The binder covers a surface of a Clostridium DUF4325 domain-containing protein that runs from the N-terminus and a nearby loop, across strands, to helices bearing both charged and hydrophobic side chains. It is an antibody Fv, with its heavy chain (HC) and light chain (LC) each numbered sequentially. All structures and binding outcomes here are computed, not measured.

Target: MKEILVKEVLGVNISAEDAIILKEMMNIDLGNNIVLDFKDIKDVPVAFFSSLLTETICKKGRDYVSEHLVVQNLSDIQAFRRVLLGTSCC

Starting design, the first running best: VH: QVQLVQSGAEVKETGESLNISCKVSGNSFTNYYISWVRQMPGNGLEWMGRITTYIDYANYRPSFQGHVTISADKSTSTAYLQWRSLKASDTAMYYCARPLPTPSGVYFPNSAFDIWGQGTMVTVSS VL: EIVMTQSPLTLPVTPGAPASISCRSSQSLLDGDGDSLLDWYLQKPGQSPQLLIYLASNRASGVPDRFSGSGSGTDFTLKISRVEAEDVGVYYCMQRLKGIDFGQGTRLEIK

Modelled complex:
Amino acid sequence: MKEILVKEVLGVNISAEDAIILKEMMNIDLGNNIVLDFKDIKDVPVAFFSSLLTETICKKGRDYVSEHLVVQNLSDIQAFRRVLLGTSCC
Amino acid sequence: QVQLVQSGAEVKETGESLNISCKVSGNSFTNYYISWVRQMPGNGLEWMGRITTYIDYANYRPSFQGHVTISADKSTSTAYLQWRSLKASDTAMYYCARPLPTPSGVYFPNSAFDIWGQGTMVTVSS
Amino acid sequence: EIVMTQSPLTLPVTPGAPASISCRSSQSLLDGDGDSLLDWYLQKPGQSPQLLIYLASNRASGVPDRFSGSGSGTDFTLKISRVEAEDVGVYYCMQRLKGIDFGQGTRLEIK
């Protein structure tokens, strides 16, 4: 289990390109449980979550992602929900 | 101090609908993972599925997919297990359960179950 | 789906004697950090299940130290160093690496 304070890894200004850094740290494909804590981050774009999660959702399924990833202190949980539930693959 | 309080026992006939509930009391409903576990008479425990309430997403064991609906109402801190059409084989004890938090107070959906409801006995006669 | 197989299915024990319950999984339960995602529960007669051991070897809060868990990967053991009358019930192992699956249960009885 890994707890990641996002501001310490990416700073408080999040872009979609930053997702690759976080994805490499998460190793979620290896069955790890991951907490992403967005404390003190005001705006996280939908594109960030798309970049972060789409490959894993397509490879492992949305059940897998929902079981292994916890998001905390996110100001707009609907951005995360939209990506998790709305991603279409192949 | 957190408790999972389930609705009372049910006696039903095949083909009827049913909704049983699991209310979180004590602390707020901020820990958003409730699982349902079935125990048929004389048998062991079987995980049915889980609701992740803050994104309104239910995961199911494949054998229960389409037969039951798992849902939650955040405003009442209550999770639900629902049948549209009961079968005699649905006769069982049903438990709700909540995950053990980490030492830092984080809840994962795939944690051990440390708090269980008292159970709801459902009896379905043909 | 990971098949969880417990043995024995019924375990009669003399009070004060040790007891050992085996749980075997059809797949390794190791995660990427090397933890084994296996837990043990006790269901006493007429009660809800209660957590005994999590992550193969960690005792849950309030569980007496006569209970211990060991094993890794696919083979796990729950031990009770000295069985007491209050230990009667059904013991279940549970995997949580990939979905959730319980073992079929081991009924501990005092003879």

## Variant 1

HC Tyr57 rests against target Arg62, Ser66 and Leu85 and hydrogen-bonds to Asp63. The LC Gly32 backbone bonds to target Leu30 and Asn32, while HC Asp56 and Tyr107 graze target Arg81 and Val70, respectively. Would HC D56E + Y57A + Y107D + LC G32M weaken or strengthen the binder's hold on the target?

Result: It is predicted to weaken it greatly, and the starting design stays. No reliable pose emerges. Losing the Tyr57 ring is a plausible cause, but no single mutation can be blamed.

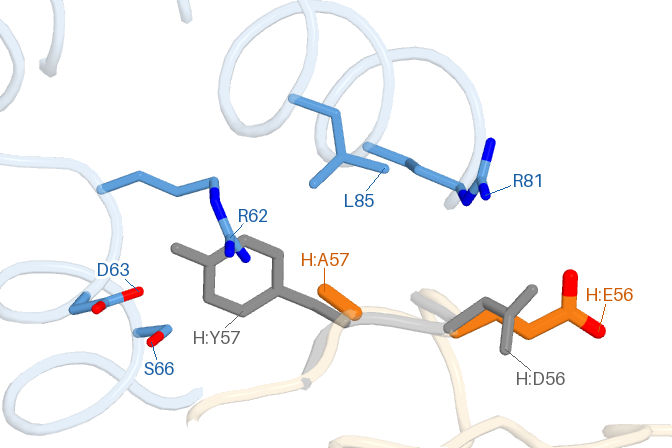
HC Y57A and D56E, with old side chains gray, new ones orange, and target Arg62, Asp63, Ser66, Arg81 and Leu85 blue. The close-ups each come from a single predicted structure, whose polar contacts are dashed; the discussion ignores those that don't recur across predictions.

## Variant 2

LC Leu97 only brushes target His68. Would leaving out L97M mean missing a better binder?

Result: No, predicted binding is about the same, so leucine stays. Methionine reaches target Leu30, Gly31 and His68, probably too lightly to matter.

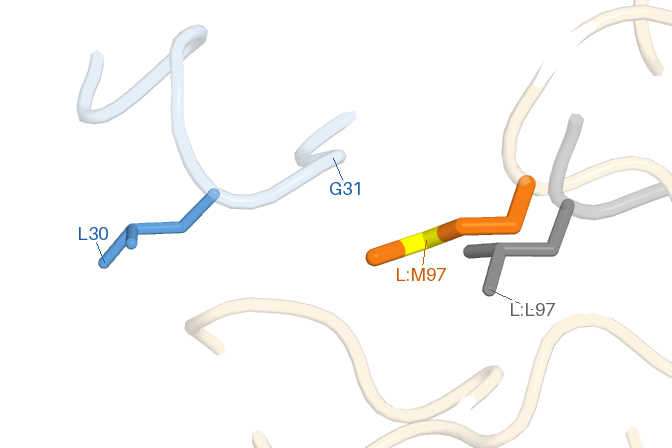
LC L97M beside target Leu30 and Gly31.

## Variant 3

HC Pro109, in CDR-H3, lies against target Glu67. Would P109Q outcompete the running best?

Result: No, it is expected to lose, and proline remains. The complex cannot be modelled confidently. Proline restricts the backbone, so glutamine may loosen a loop shape that suits the target.

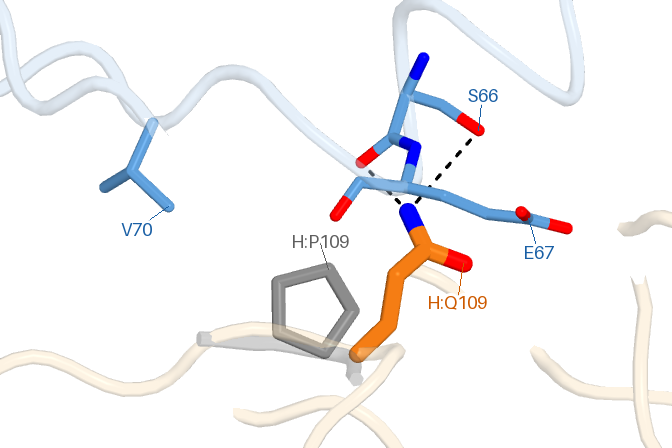
HC P109Q near target Ser66, Glu67 and Val70.

## Variant 4

HC Phe108, in CDR-H3, contacts target Met1, Asn33, Ile34, Val35 and Val70. What does F108Y do to binding strength?

Result: Computed strength is essentially unaffected, and the mutation is set aside. Tyrosine keeps target Met1, Asn33 and Val70 but loses Ile34 and Val35, and LC Gly32 loses its backbone bond to target Leu30. Those contacts appear dispensable here.

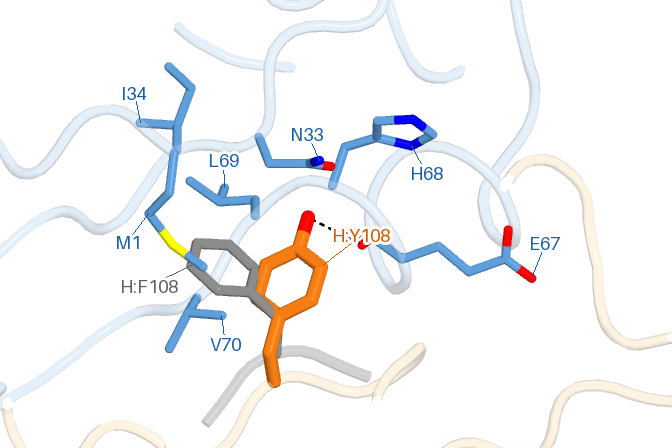
HC F108Y among target Met1, Asn33, Ile34 and Val70.

## Variant 5

HC Tyr54, in CDR-H2, leans on target Ile77. True or false: would Y54W cost the binder some binding?

Result: False; predicted binding is retained without improving, so tyrosine stays. Tryptophan spreads over target Val70, Val71, Ile77 and Phe80, a hydrophobic patch that seems to accept the larger ring without rewarding it.

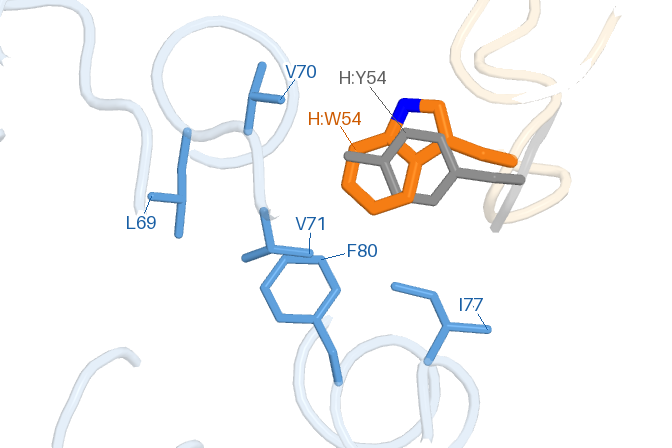
HC Y54W with target Val70, Val71, Ile77 and Phe80.

## Variant 6

LC Asp33, in CDR-L1, hydrogen-bonds to the backbone of target Met1. Does D33Y reduce affinity?

Result: No, modelled affinity is about level, and aspartate remains. Tyrosine packs against target Met1 and Asn32 and bonds to the backbones of Lys2 and Asn33, while LC Gly32 loses its bond to target Leu30. Gains and losses may cancel.

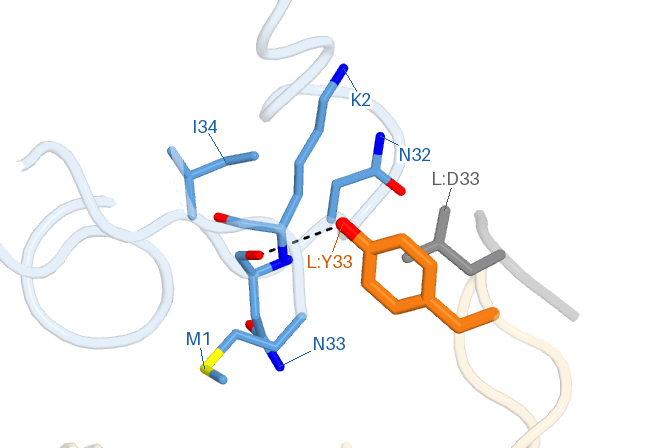
LC D33Y near target Met1, Lys2, Asn32 and Asn33.

## Variant 7

LC Leu37, in CDR-L1, has no lasting contact with the target. Hypothetically, would L37D give a poorer binder or a better one?

Result: A better one, as computed, and this becomes the running best. Aspartate makes no lasting contact either, and the bond from LC Gly32 to target Leu30 disappears, so contacts do not explain the gain. An effect on loop shape or charge is possible.

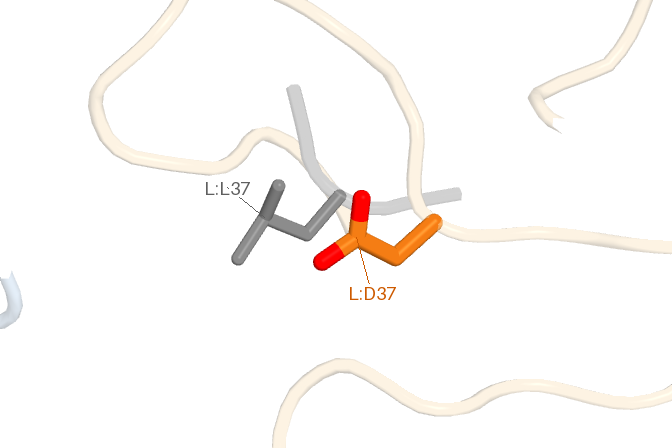
LC L37D, with no target residue close enough to show.

## Variant 8

HC Phe108 still contacts target Met1, Asn33, Ile34, Val35 and Val70. Would skipping F108I mean passing over a better binder?

Result: Yes, it is predicted to bind better and joins LC L37D in the running best. Isoleucine packs only against target Val70. HC Tyr57 gains contact with target Leu84, while HC Asn110 stops packing against target Glu67. A compact, branched side chain may let the surrounding loops settle more favorably.

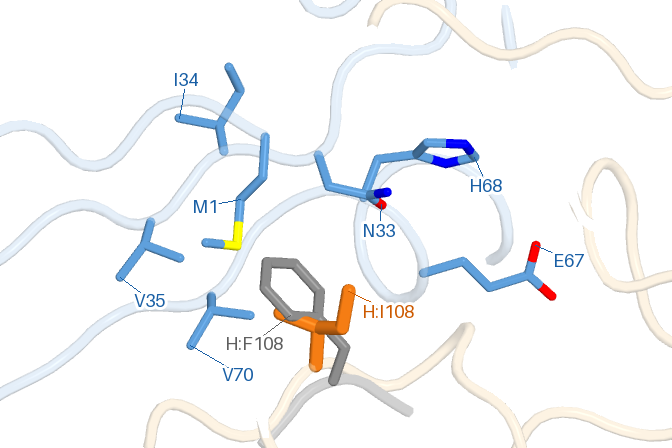
HC F108I with target Met1, Asn33, Val35 and Val70.

## Variant 9

LC Asp31, in CDR-L1, makes no consistent target contact. Would D31N outcompete the running best?

Result: Plausibly not; they are evenly matched in the prediction, and the running best stands. Asparagine also forms no consistent contact, suggesting that this charge matters little.

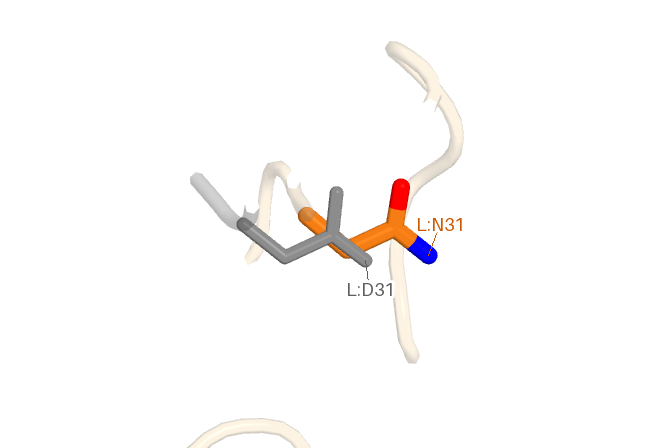
LC D31N, with no target residue within drawing range.

## Variant 10

HC Phe29, in CDR-H1, does not steadily engage the target. What impact does F29S have on binding strength?

Result: Predicted strength hardly changes, so the mutation is not adopted here. Serine is likewise unengaged, which may be why removing the ring is tolerated.

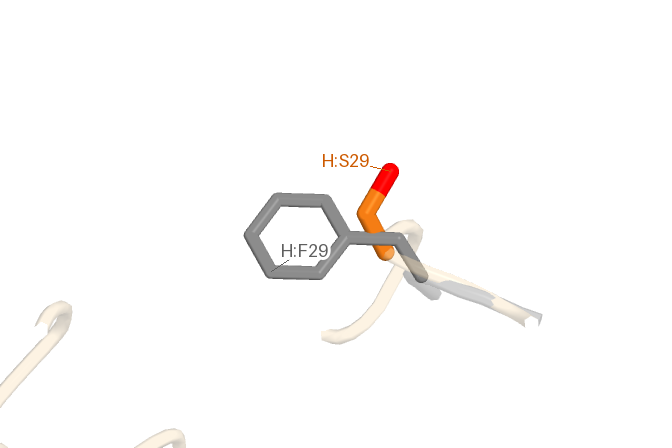
HC F29S, with no target residue near enough to appear.

## Variant 11

In the running best, LC Leu97 of CDR-L3 has no persistent target contact. True or false: would L97T sacrifice some binding?

Result: False; computed binding is about equal, and leucine stays. The smaller, more polar threonine makes no persistent contact either.

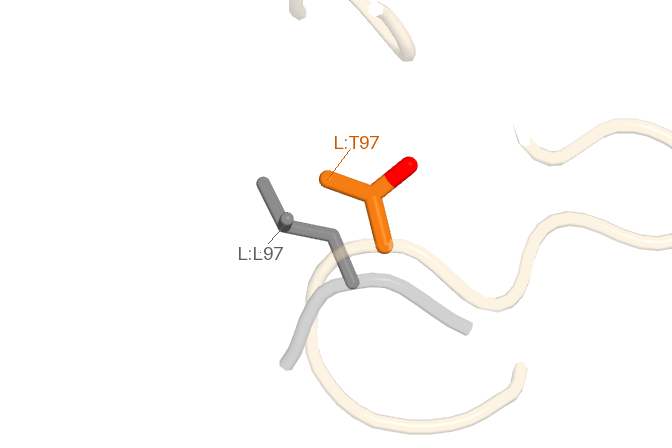
LC L97T, with no target residue close enough to draw.

## Variant 12

HC Arg50, in CDR-H2, forms a salt bridge with target Glu67. Does R50N reduce affinity?

Result: Yes, predicted affinity falls, so arginine is kept. Asparagine holds no stable target contact, and HC Asn59 loses its hydrogen bond to target Asp63. The short, neutral amide probably lacks both the reach and the charge to pair with the glutamate.

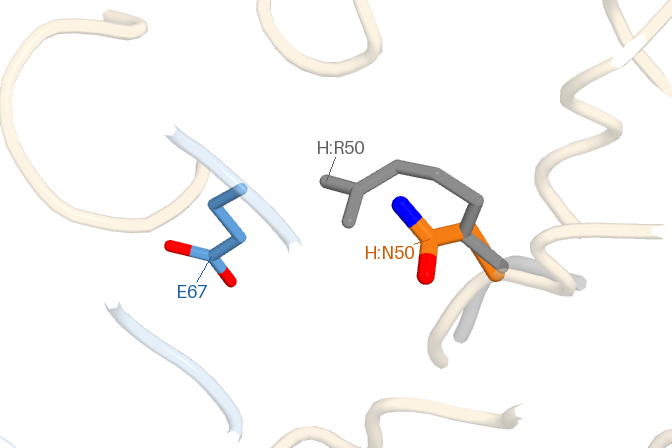
HC R50N with target Glu67.

## Variant 13

HC Tyr33, in CDR-H1, grazes target Val70, while HC Phe29, LC Asp31 and LC Leu97 lack stable target contacts. With HC F29S + Y33A + LC D31N + L97I, would the binder hold the target less tightly or more?

Result: More tightly, in the prediction, and all four enter the running best. HC Ser29 and Ala33 make no stable contact, LC Asn31 brushes target Leu30 and Gly31, and LC Ile97 brushes target His68. HC Tyr54 gains packing with target Val70 and a bond to the Val71 backbone, and HC Arg50 now also packs against target Glu67. Meanwhile HC Tyr57 loses target Leu84, and HC Asn59 loses its bonds to target Asp63 and Ser66.

The interface seems to reseat. F29S and D31N are each neutral alone, which points to Y33A, L97I or a combined effect, but no variant separates these.

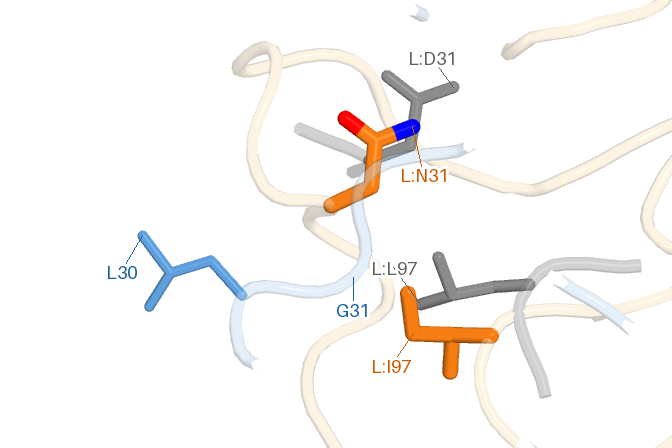
LC D31N and L97I with target Leu30 and Gly31.

## Variant 14

HC Ile108 now sits against target Asn33, Val35 and Val70. Would dropping I108W from the panel mean missing a better binder?

Result: No, predicted binding declines, and isoleucine stays. Tryptophan adds target Met1, Ile34, His68 and Leu69, and HC Tyr57 gains a bond to the target Asp63 backbone. However, HC Val106 and Pro109 lose their packing with target Gln72 and Glu67, respectively, and HC Asn110 loses its backbone bond to target Asn33. The bulky ring probably makes its contacts by displacing its neighbors.

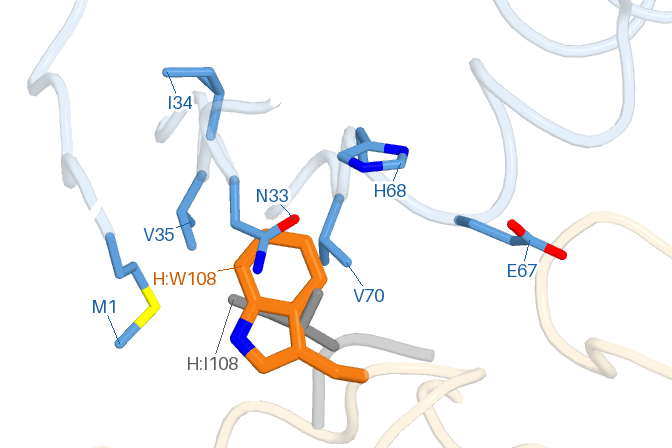
HC I108W among target Met1, Asn33, Val35, His68 and Val70.

## Variant 15

HC Asn59 contacts target Asp63 and bonds to Glu67, and HC Thr102 rests on target Met1. HC Asn110 hydrogen-bonds to target Asn33, Glu67 and His68, packing against the latter two, while LC Ile97 grazes target His68. Would HC N59K + T102N + N110Y + LC I97N outcompete the running best?

Result: No, it is predicted to lose by a wide margin and is discarded. HC Lys59 forms a salt bridge with target Glu67 and HC Asn102 bonds to target Glu3, but HC Tyr110 keeps only the packing and LC Asn97 loses touch. HC Ile55 also stops packing against target Arg81, as does HC Ile108 against target Asn33 and Val35. Losing the Asn110 hydrogen bonds is a likely contributor, though that mutation is not tested alone.

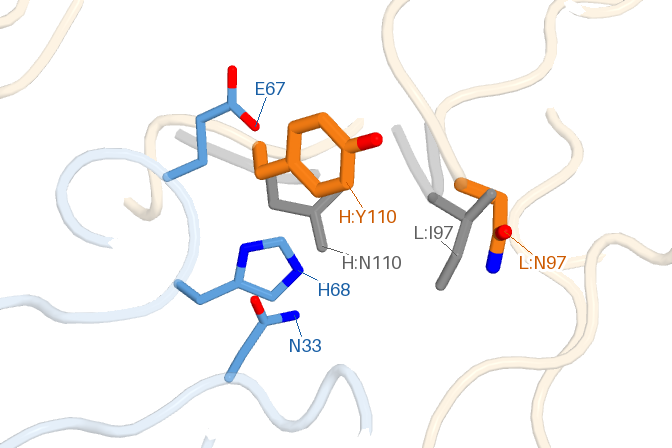
HC N110Y and LC I97N near target Asn33, Glu67 and His68.

## What the predictions favor

The overall best is variant 13, predicted to bind far better than the start. It carries HC F29S + Y33A + F108I + LC D31N + L37D + L97I.

Final design: VH: QVQLVQSGAEVKETGESLNISCKVSGNSSTNYAISWVRQMPGNGLEWMGRITTYIDYANYRPSFQGHVTISADKSTSTAYLQWRSLKASDTAMYYCARPLPTPSGVYIPNSAFDIWGQGTMVTVSS VL: EIVMTQSPLTLPVTPGAPASISCRSSQSLLNGDGDSDLDWYLQKPGQSPQLLIYLASNRASGVPDRFSGSGSGTDFTLKISRVEAEDVGVYYCMQRIKGIDFGQGTRLEIK

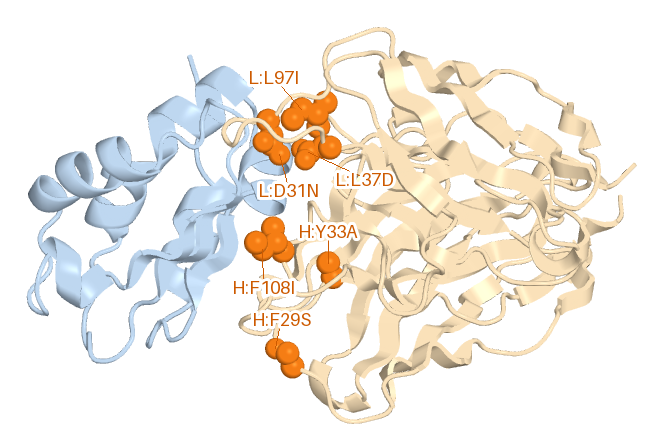
The final complex, with the target pale blue, the binder pale orange and side chains that differ from the start as orange spheres.

The heavy chain carries most of the modelled interface. In CDR-H2, the predictions favor a long, positive side chain at HC 50 opposite target Glu67. An aromatic at HC 54, together with HC Ile55, covers the hydrophobic patch around target Ile77 and Phe80, while HC Tyr57 offers a ring for packing and a hydrogen bond to target Asp63.

In CDR-H3, they favor a compact hydrophobic residue at HC 108 over target Val70, proline at HC 109, and probably a small hydrogen-bonding amide at HC 110. On the light chain they prefer aspartate to leucine at 37, for reasons the contacts leave open, while LC 31 and 97, like HC 29, tolerate change.

The changes to avoid are removing the HC Arg50 salt bridge, loosening HC Pro109, crowding HC 108 and, less certainly, replacing HC Tyr57 or Asn110. Extra contacts from a larger ring do not by themselves improve predicted binding to this target.